Scientist: A tryptophan, offering both a broad ring and a hydrogen-bond donor, sits in a helix at the site on our target, a bacterial methylated-DNA--[protein]-cysteine S-methyltransferase.

The target sequence is: MKEKSPTAERSPRWQAIYEVVARIPYGRVATYGQVAALAGYPGRARQVGYALAGMPEDLDLPWHRVINAQGEVSPRTWTKIHEFQQVLLEREGIVFKGVRLDLKCYRWEPEDS

The starting minibinder, 81 residues long, is: VDEDDDREFDASVLFILRRARAEARRPGGLTTQEVAERLIAEASREDAERMLPQAEELVEVYGEEGEIFRRLVAVLRRRLA

Colleague: All the structures and effects on binding here are computed, and none is measured.

Scientist: The first design is D4N+Y62I. The binder's loop residue D4 has no steady contact, while its Y62, in helix 3, rests against target W14 and G54 and hydrogen-bonds to W14 and the Y50 backbone. Does the pair improve binding, or is it a liability?

Colleague: It's a predicted liability, so the start remains our baseline, the design to build on. N4 only grazes target A69, I62 grazes target E9, W14 and G54, and the binder shifts. Isoleucine lacks tyrosine's ring and hydroxyl, which probably accounts for the loss.

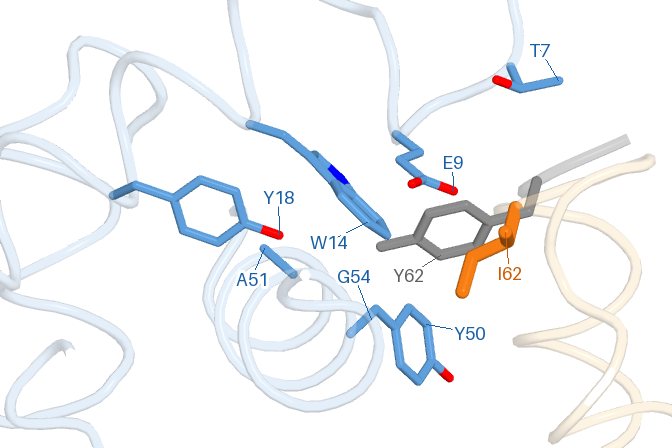
Y62I near target W14, Y50 and G54, with the old side chain gray, the new one orange and target residues blue. Throughout, dashed lines are the polar contacts of just the one model drawn; the description keeps to bonds found in a majority of the models.

Scientist: R21M+Y62V changes that tyrosine along with helix 1's R21, which touches target E57 and hydrogen-bonds to the target's M55 backbone. Is this a stronger binder than the baseline, or a weaker one?

Colleague: A weaker one, by prediction. M21 still touches target E57 but loses the hydrogen bond, V62 has no steady partner, and the pose moves. Either loss could be responsible.

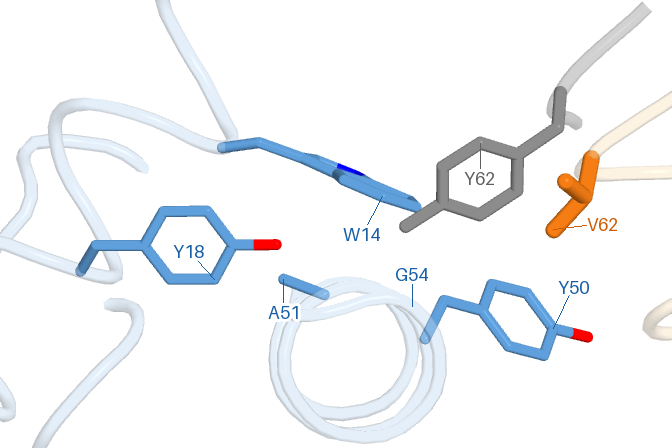
Y62V beside target W14, Y50 and G54.

Scientist: R18Q+A22Y lies in helix 1. Binder R18 only brushes target M55, E57 and W63, and binder A22 brushes that same E57. How would you describe the impact on binding?

Colleague: Positive, the predictions say, and this becomes the baseline. Q18 lies against target W63 and hydrogen-bonds to it, while Y22 meets target F84. The binder also shifts, moving its F15 off target W78 and onto W63 and Q85. Turning glancing contacts into firm ones probably helps, though neither mutation can take sole credit.

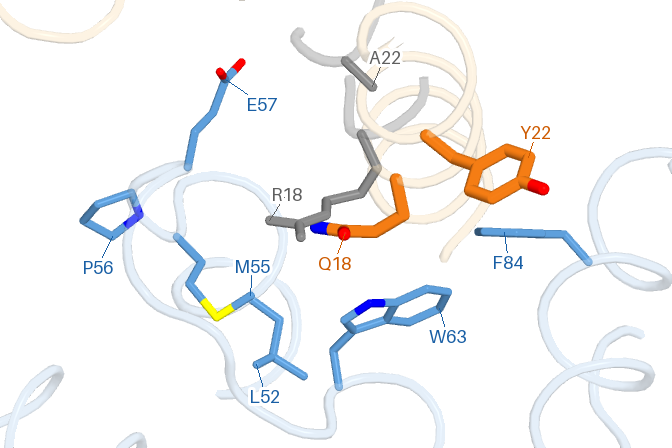
R18Q+A22Y with target M55, E57, W63 and F84.

Scientist: In the binder's opening loop, E3 skims target G43 and D6 has no steady partner. Does E3Y+D6Y disrupt association?

Colleague: No, predicted association is about the same, and the baseline stays. Y3 reaches target G33 and A37, and Y6 target A45 and R46. Ordering a flexible loop may cost what those contacts earn.

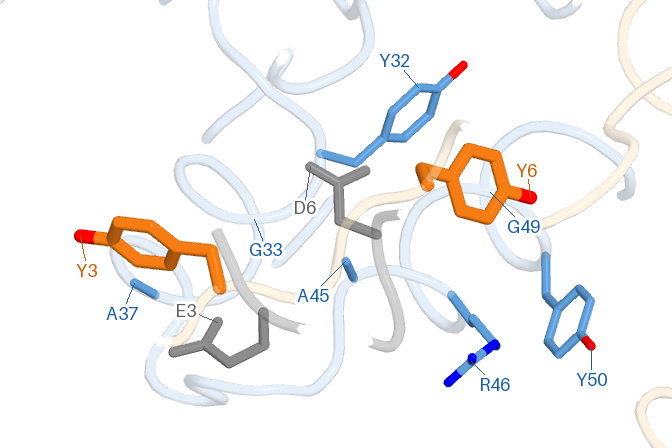
E3Y+D6Y with target G33, A37, A45 and R46.

Scientist: In helix 1, I16 touches target I81, and Q18 has its hydrogen bond to target W63. Good or bad for binding: I16F+Q18V?

Colleague: Bad, as modelled. F16 lies against target W78 instead, and V18 touches W63 without a hydrogen bond. Losing glutamine's amide is a plausible cause, though the larger ring at 16 could contribute.

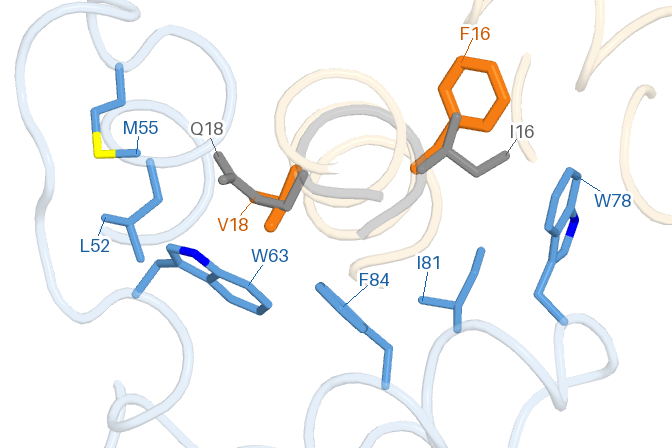
I16F+Q18V near target W63, W78 and I81.

Scientist: Binder Y22 rests on target F84, and F69, in binder helix 4, on target G54. Does Y22V+F69S improve binding, or is it a liability?

Colleague: It's a large predicted liability. The binder can't be placed reliably, so there are no new contacts to describe. Removing both rings may strip support from separate parts of the interface or unsettle the binder's fold.

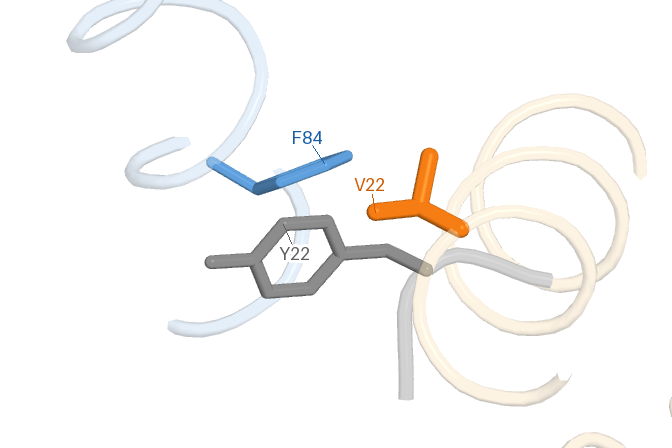
Y22V with target F84.

Scientist: D6N+E65Q neutralizes two binder loop residues: D6, which has no regular contact, and E65, which forms a salt bridge with target R10. Stronger or weaker than the baseline?

Colleague: Neither; it's expected to bind equivalently and isn't kept. N6 stays unengaged, and Q65 settles against target S5 and P6. The salt bridge seems dispensable, or the new packing offsets its loss.

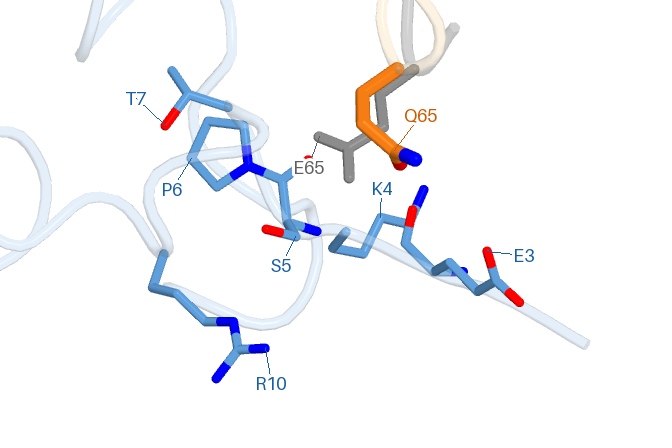
E65Q near target S5, P6 and R10.

Scientist: The binder's loop residue D10 has no steady partner, while L58 in helix 3 sits against target Y50 and A53. What impact does D10H+L58P have?

Colleague: Strongly negative, in the prediction. H10 touches target N68, V73 and P75 and hydrogen-bonds to the E72 backbone, but P58 keeps only Y50. The pose shifts, and binder V61 loses target R10, W14 and Y50. Proline lacks a backbone NH and may distort helix 3.

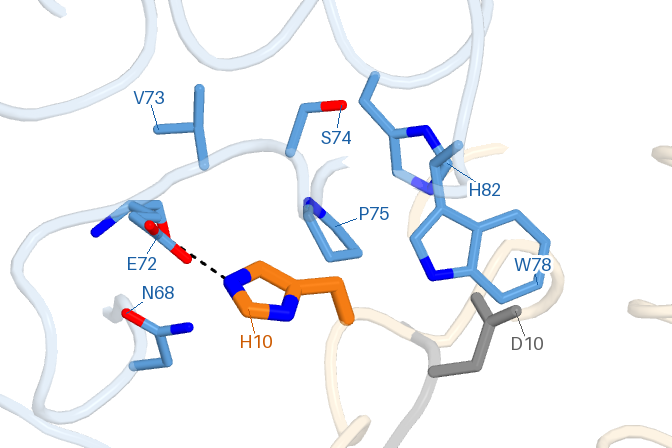
D10H near target N68, E72, V73 and P75, with the old binder laid onto the new pose.

Scientist: D6I+E57Q changes the unengaged D6 and the binder's own E57, in helix 3, which touches and hydrogen-bonds to target Y50. Does it disrupt association?

Colleague: No, computed association is essentially unaffected, and the baseline stands. I6 finds no partner, and Q57 stays against Y50 without the hydrogen bond, suggesting that bond contributes little.

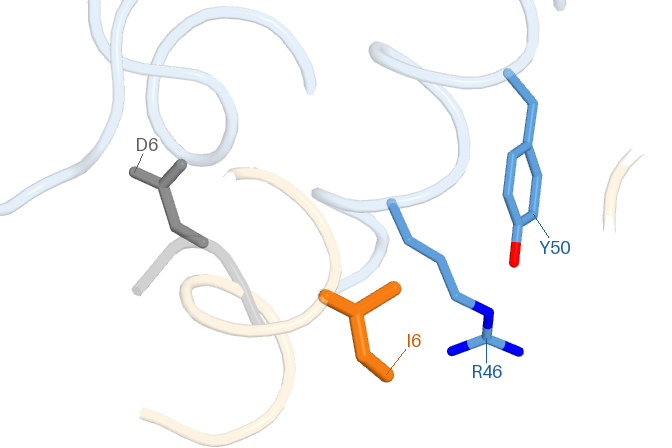
D6I with target R46 and Y50, the old binder overlaid on the new pose.

Scientist: In helix 3, Q54 has no lasting contact, and L58 meets target Y50 and A53. Good or bad for binding: Q54R+L58P?

Colleague: Bad, by prediction. R54 merely brushes target Y50, P58 loses A53, and binder V61 again lets go of target R10, W14 and Y50. The same losses in both proline designs point to a disturbed helix, though proline is never tried alone.

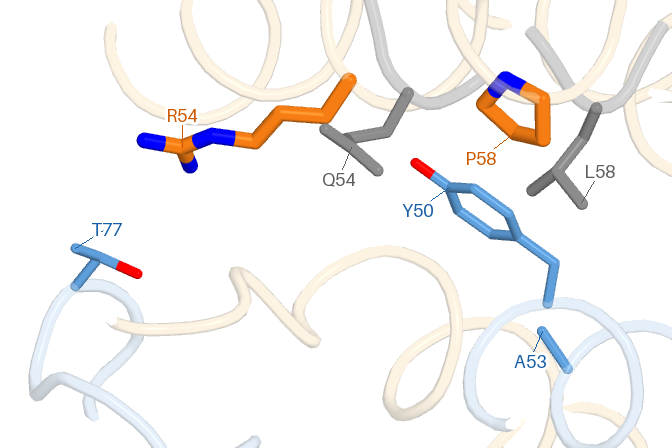
Q54R+L58P near target Y50, A53 and T77.

Scientist: Binder A11, in the loop before helix 1, grazes target Y32. F15, within that helix, contacts target W63, I81 and Q85. Does A11P+F15V improve binding, or is it a liability?

Colleague: It improves predicted binding and becomes the baseline. P11 lightly touches target Y32, V73, S74 and P75, and V15 keeps only I81. Binder Q18 loses its hydrogen bond to target W63, and binder E65 its salt bridge, so the contacts don't explain the gain. Perhaps proline stiffens the loop, or valine fits more easily.

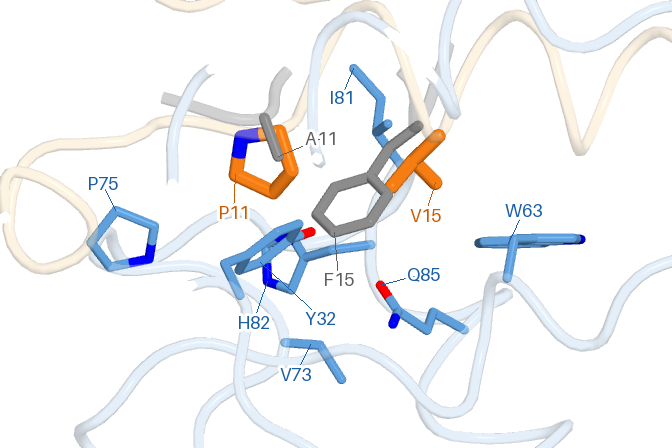
A11P+F15V with target Y32, W63, P75 and I81.

Scientist: T32 in binder helix 2 hydrogen-bonds to target E57, and the binder's loop residue E64 has no steady contact. Is T32K+E64K a stronger or a weaker binder?

Colleague: Neither; it's modelled as equivalent, so the baseline holds. K32 forms a salt bridge with target E57, and K64 remains free. Trading one polar interaction for another may gain little where water competes.

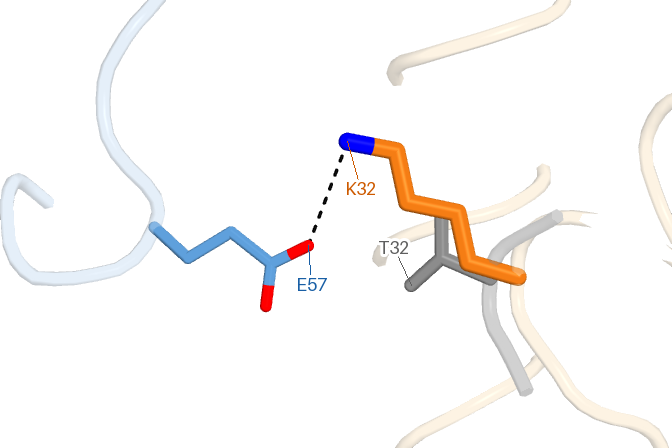
T32K beside target E57.

Scientist: R25K+T32Y replaces that same threonine and helix 1's R25, which forms a salt bridge with target D60. How would you describe its impact?

Colleague: Negligible, going by the predictions, and it isn't kept. K25 loses the bridge, and Y32 only skims target A53 and E57. Binder P11 and L17 gain contacts with target H82 and A53, respectively, which may compensate.

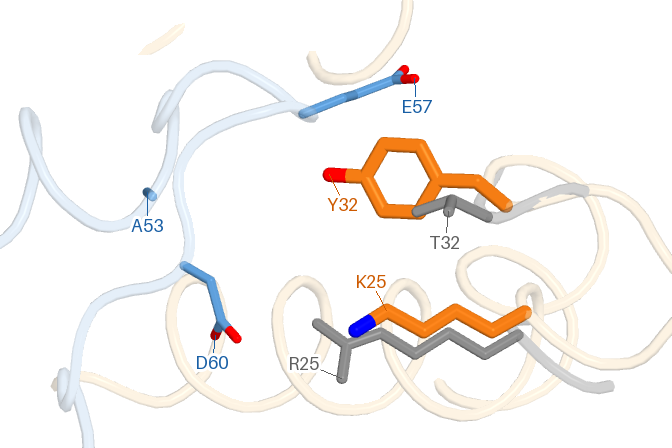
R25K+T32Y with target A53, E57 and D60.

Scientist: Binder E3 and A43 lie in loops, neither with a steady hold on the target. Does E3N+A43S disrupt association?

Colleague: No, association is predicted to be about the same, leaving the baseline in place. N3 stays free, S43 grazes target I81, and binder D47 picks up target T79. These changes are probably too peripheral to matter.

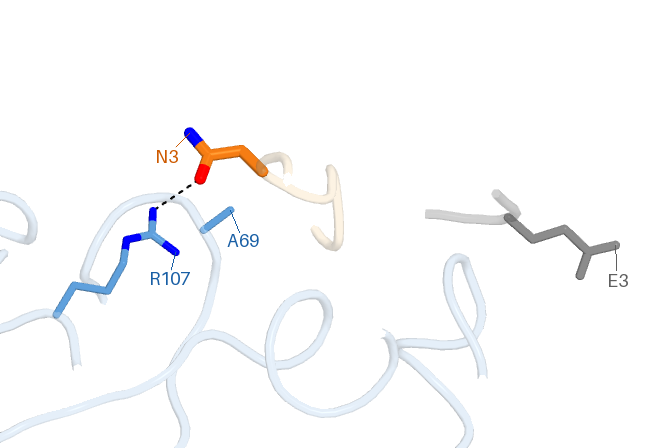
E3N near target A69 and R107, with the old binder superposed on the new pose.

Scientist: Binder Y22 rests on target F84, while binder Y62 still touches target W14 and G54 and hydrogen-bonds to W14 and the Y50 backbone. Good or bad: Y22F+Y62R?

Colleague: Bad for computed binding. F22 keeps F84. R62 still touches W14 and G54, but trades tyrosine's hydrogen bonds for bonding to the G54 backbone. Position 62 is the likelier cause, since a flexible, charged chain poorly mimics a rigid phenol.

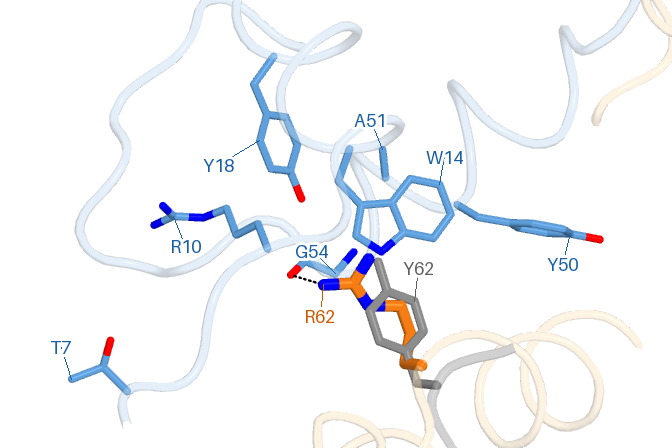
Y62R among target W14, Y50 and G54.

Scientist: Binder Q18 now touches target W63 and hydrogen-bonds to the target's L52 backbone. Binder R50, in helix 3, touches target W78 and the like-charged R76. Does Q18T+R50W improve binding, or is it a liability?

Colleague: It's a liability, as modelled. T18 has no steady contact, W50 touches only R76, and the pose moves. Threonine may be too short to reach, outweighing any relief from charge repulsion, though the bulky tryptophan could also interfere.

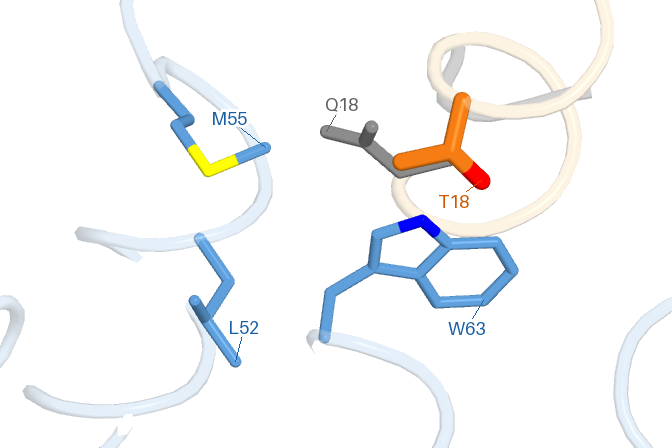
Q18T near target L52, M55 and W63.

Scientist: In the binder's loops, F9 lies against target Y32, R46 and G49, and E65 against target T7. Is F9G+E65R stronger or weaker than the baseline?

Colleague: Neither; predicted binding is equivalent, and it isn't carried forward. G9 just brushes target R46, and R65 target S5, T7 and E9. Binder E8 moves onto target Y32, perhaps covering for the missing ring.

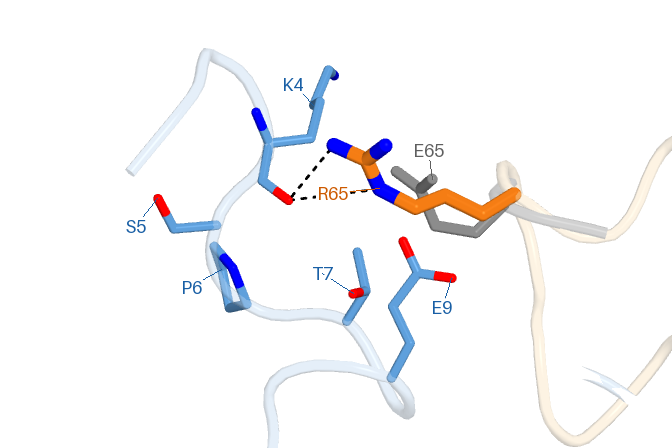
E65R near target S5, T7 and E9.

Scientist: I16 in helix 1 touches target I81, and I68 in helix 4 has no steady target contact. What is the impact of I16L+I68V?

Colleague: Positive, by prediction, making it the new baseline. L16 keeps I81, and V68 stays off the target. Binder F9 gains target Y50, binder V15 gains target F84, and Q18 switches its hydrogen bond from target L52 back to W63. Either mutation might subtly reseat the helices.

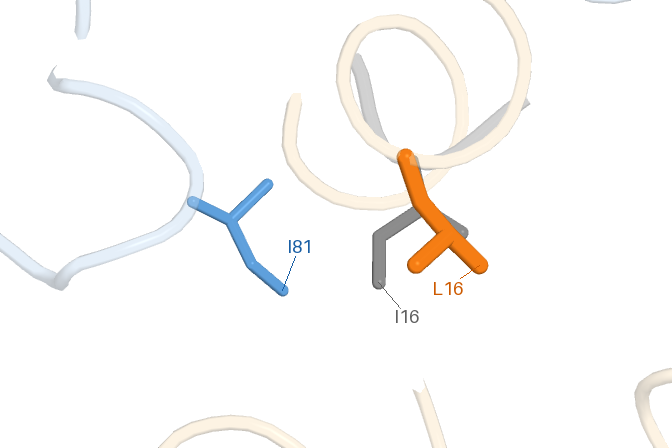
I16L beside target I81.

Scientist: Binder E3 now grazes target A69. Binder E57 forms a salt bridge with target R46, and touches and hydrogen-bonds to target Y50. Does E3N+E57D disrupt association?

Colleague: No, modelled association is about level, so the baseline stays. N3 skims target G43, and D57 preserves glutamate's interactions, suggesting the shorter acid suffices. New hydrogen bonds from binder S12 and R19 to target H82 and the K80 backbone bring no evident gain.

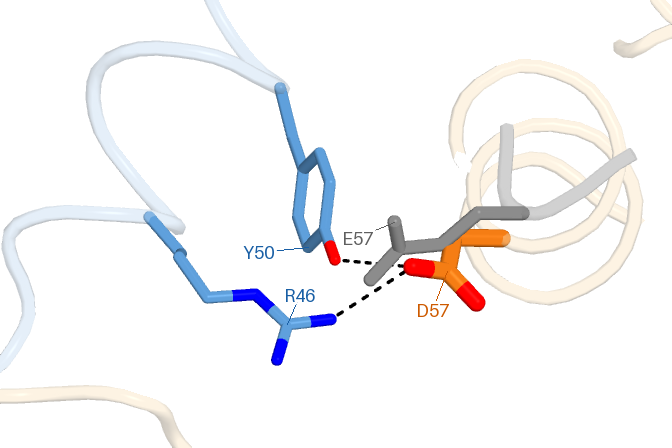
Binder E57D with target R46 and Y50.

Scientist: Which design is best overall?

Colleague: The one combining R18Q+A22Y, A11P+F15V and I16L+I68V. It's predicted to bind far better than the start, with a confidently modelled interface.

Its sequence is: VDEDDDREFDPSVLVLLQRARYEARRPGGLTTQEVAERLIAEASREDAERMLPQAEELVEVYGEEGEVFRRLVAVLRRRLA

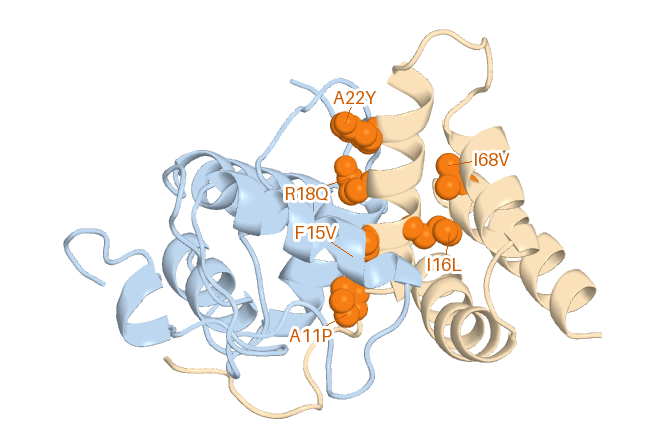
The whole final complex, with the target pale blue, the binder pale orange and side chains that differ from the start as orange spheres.

Scientist: So what does this target want from a binder?

Colleague: The predictions favor two helices laid across its aromatic residues. On binder helix 1, that means glutamine at 18 to hydrogen-bond with target W63, an aromatic ring at 22 for target F84, and modest aliphatic side chains at 15 and 16 around target I81, with proline at 11 in the preceding loop. On helix 3, they favor nonpolar L58 and V61 over target Y50, and tyrosine at 62 to pack and hydrogen-bond at target W14. Binder F69 adds a ring against target A53 and G54.

Because mutations come in pairs, these individual preferences are inferences. The predictions argue against proline at binder position 58, replacing Y62, short branched residues at 18, and removing the rings at 22 and 69 together. Extra contacts from the opening loop and altered charges at the rim offer little predicted benefit.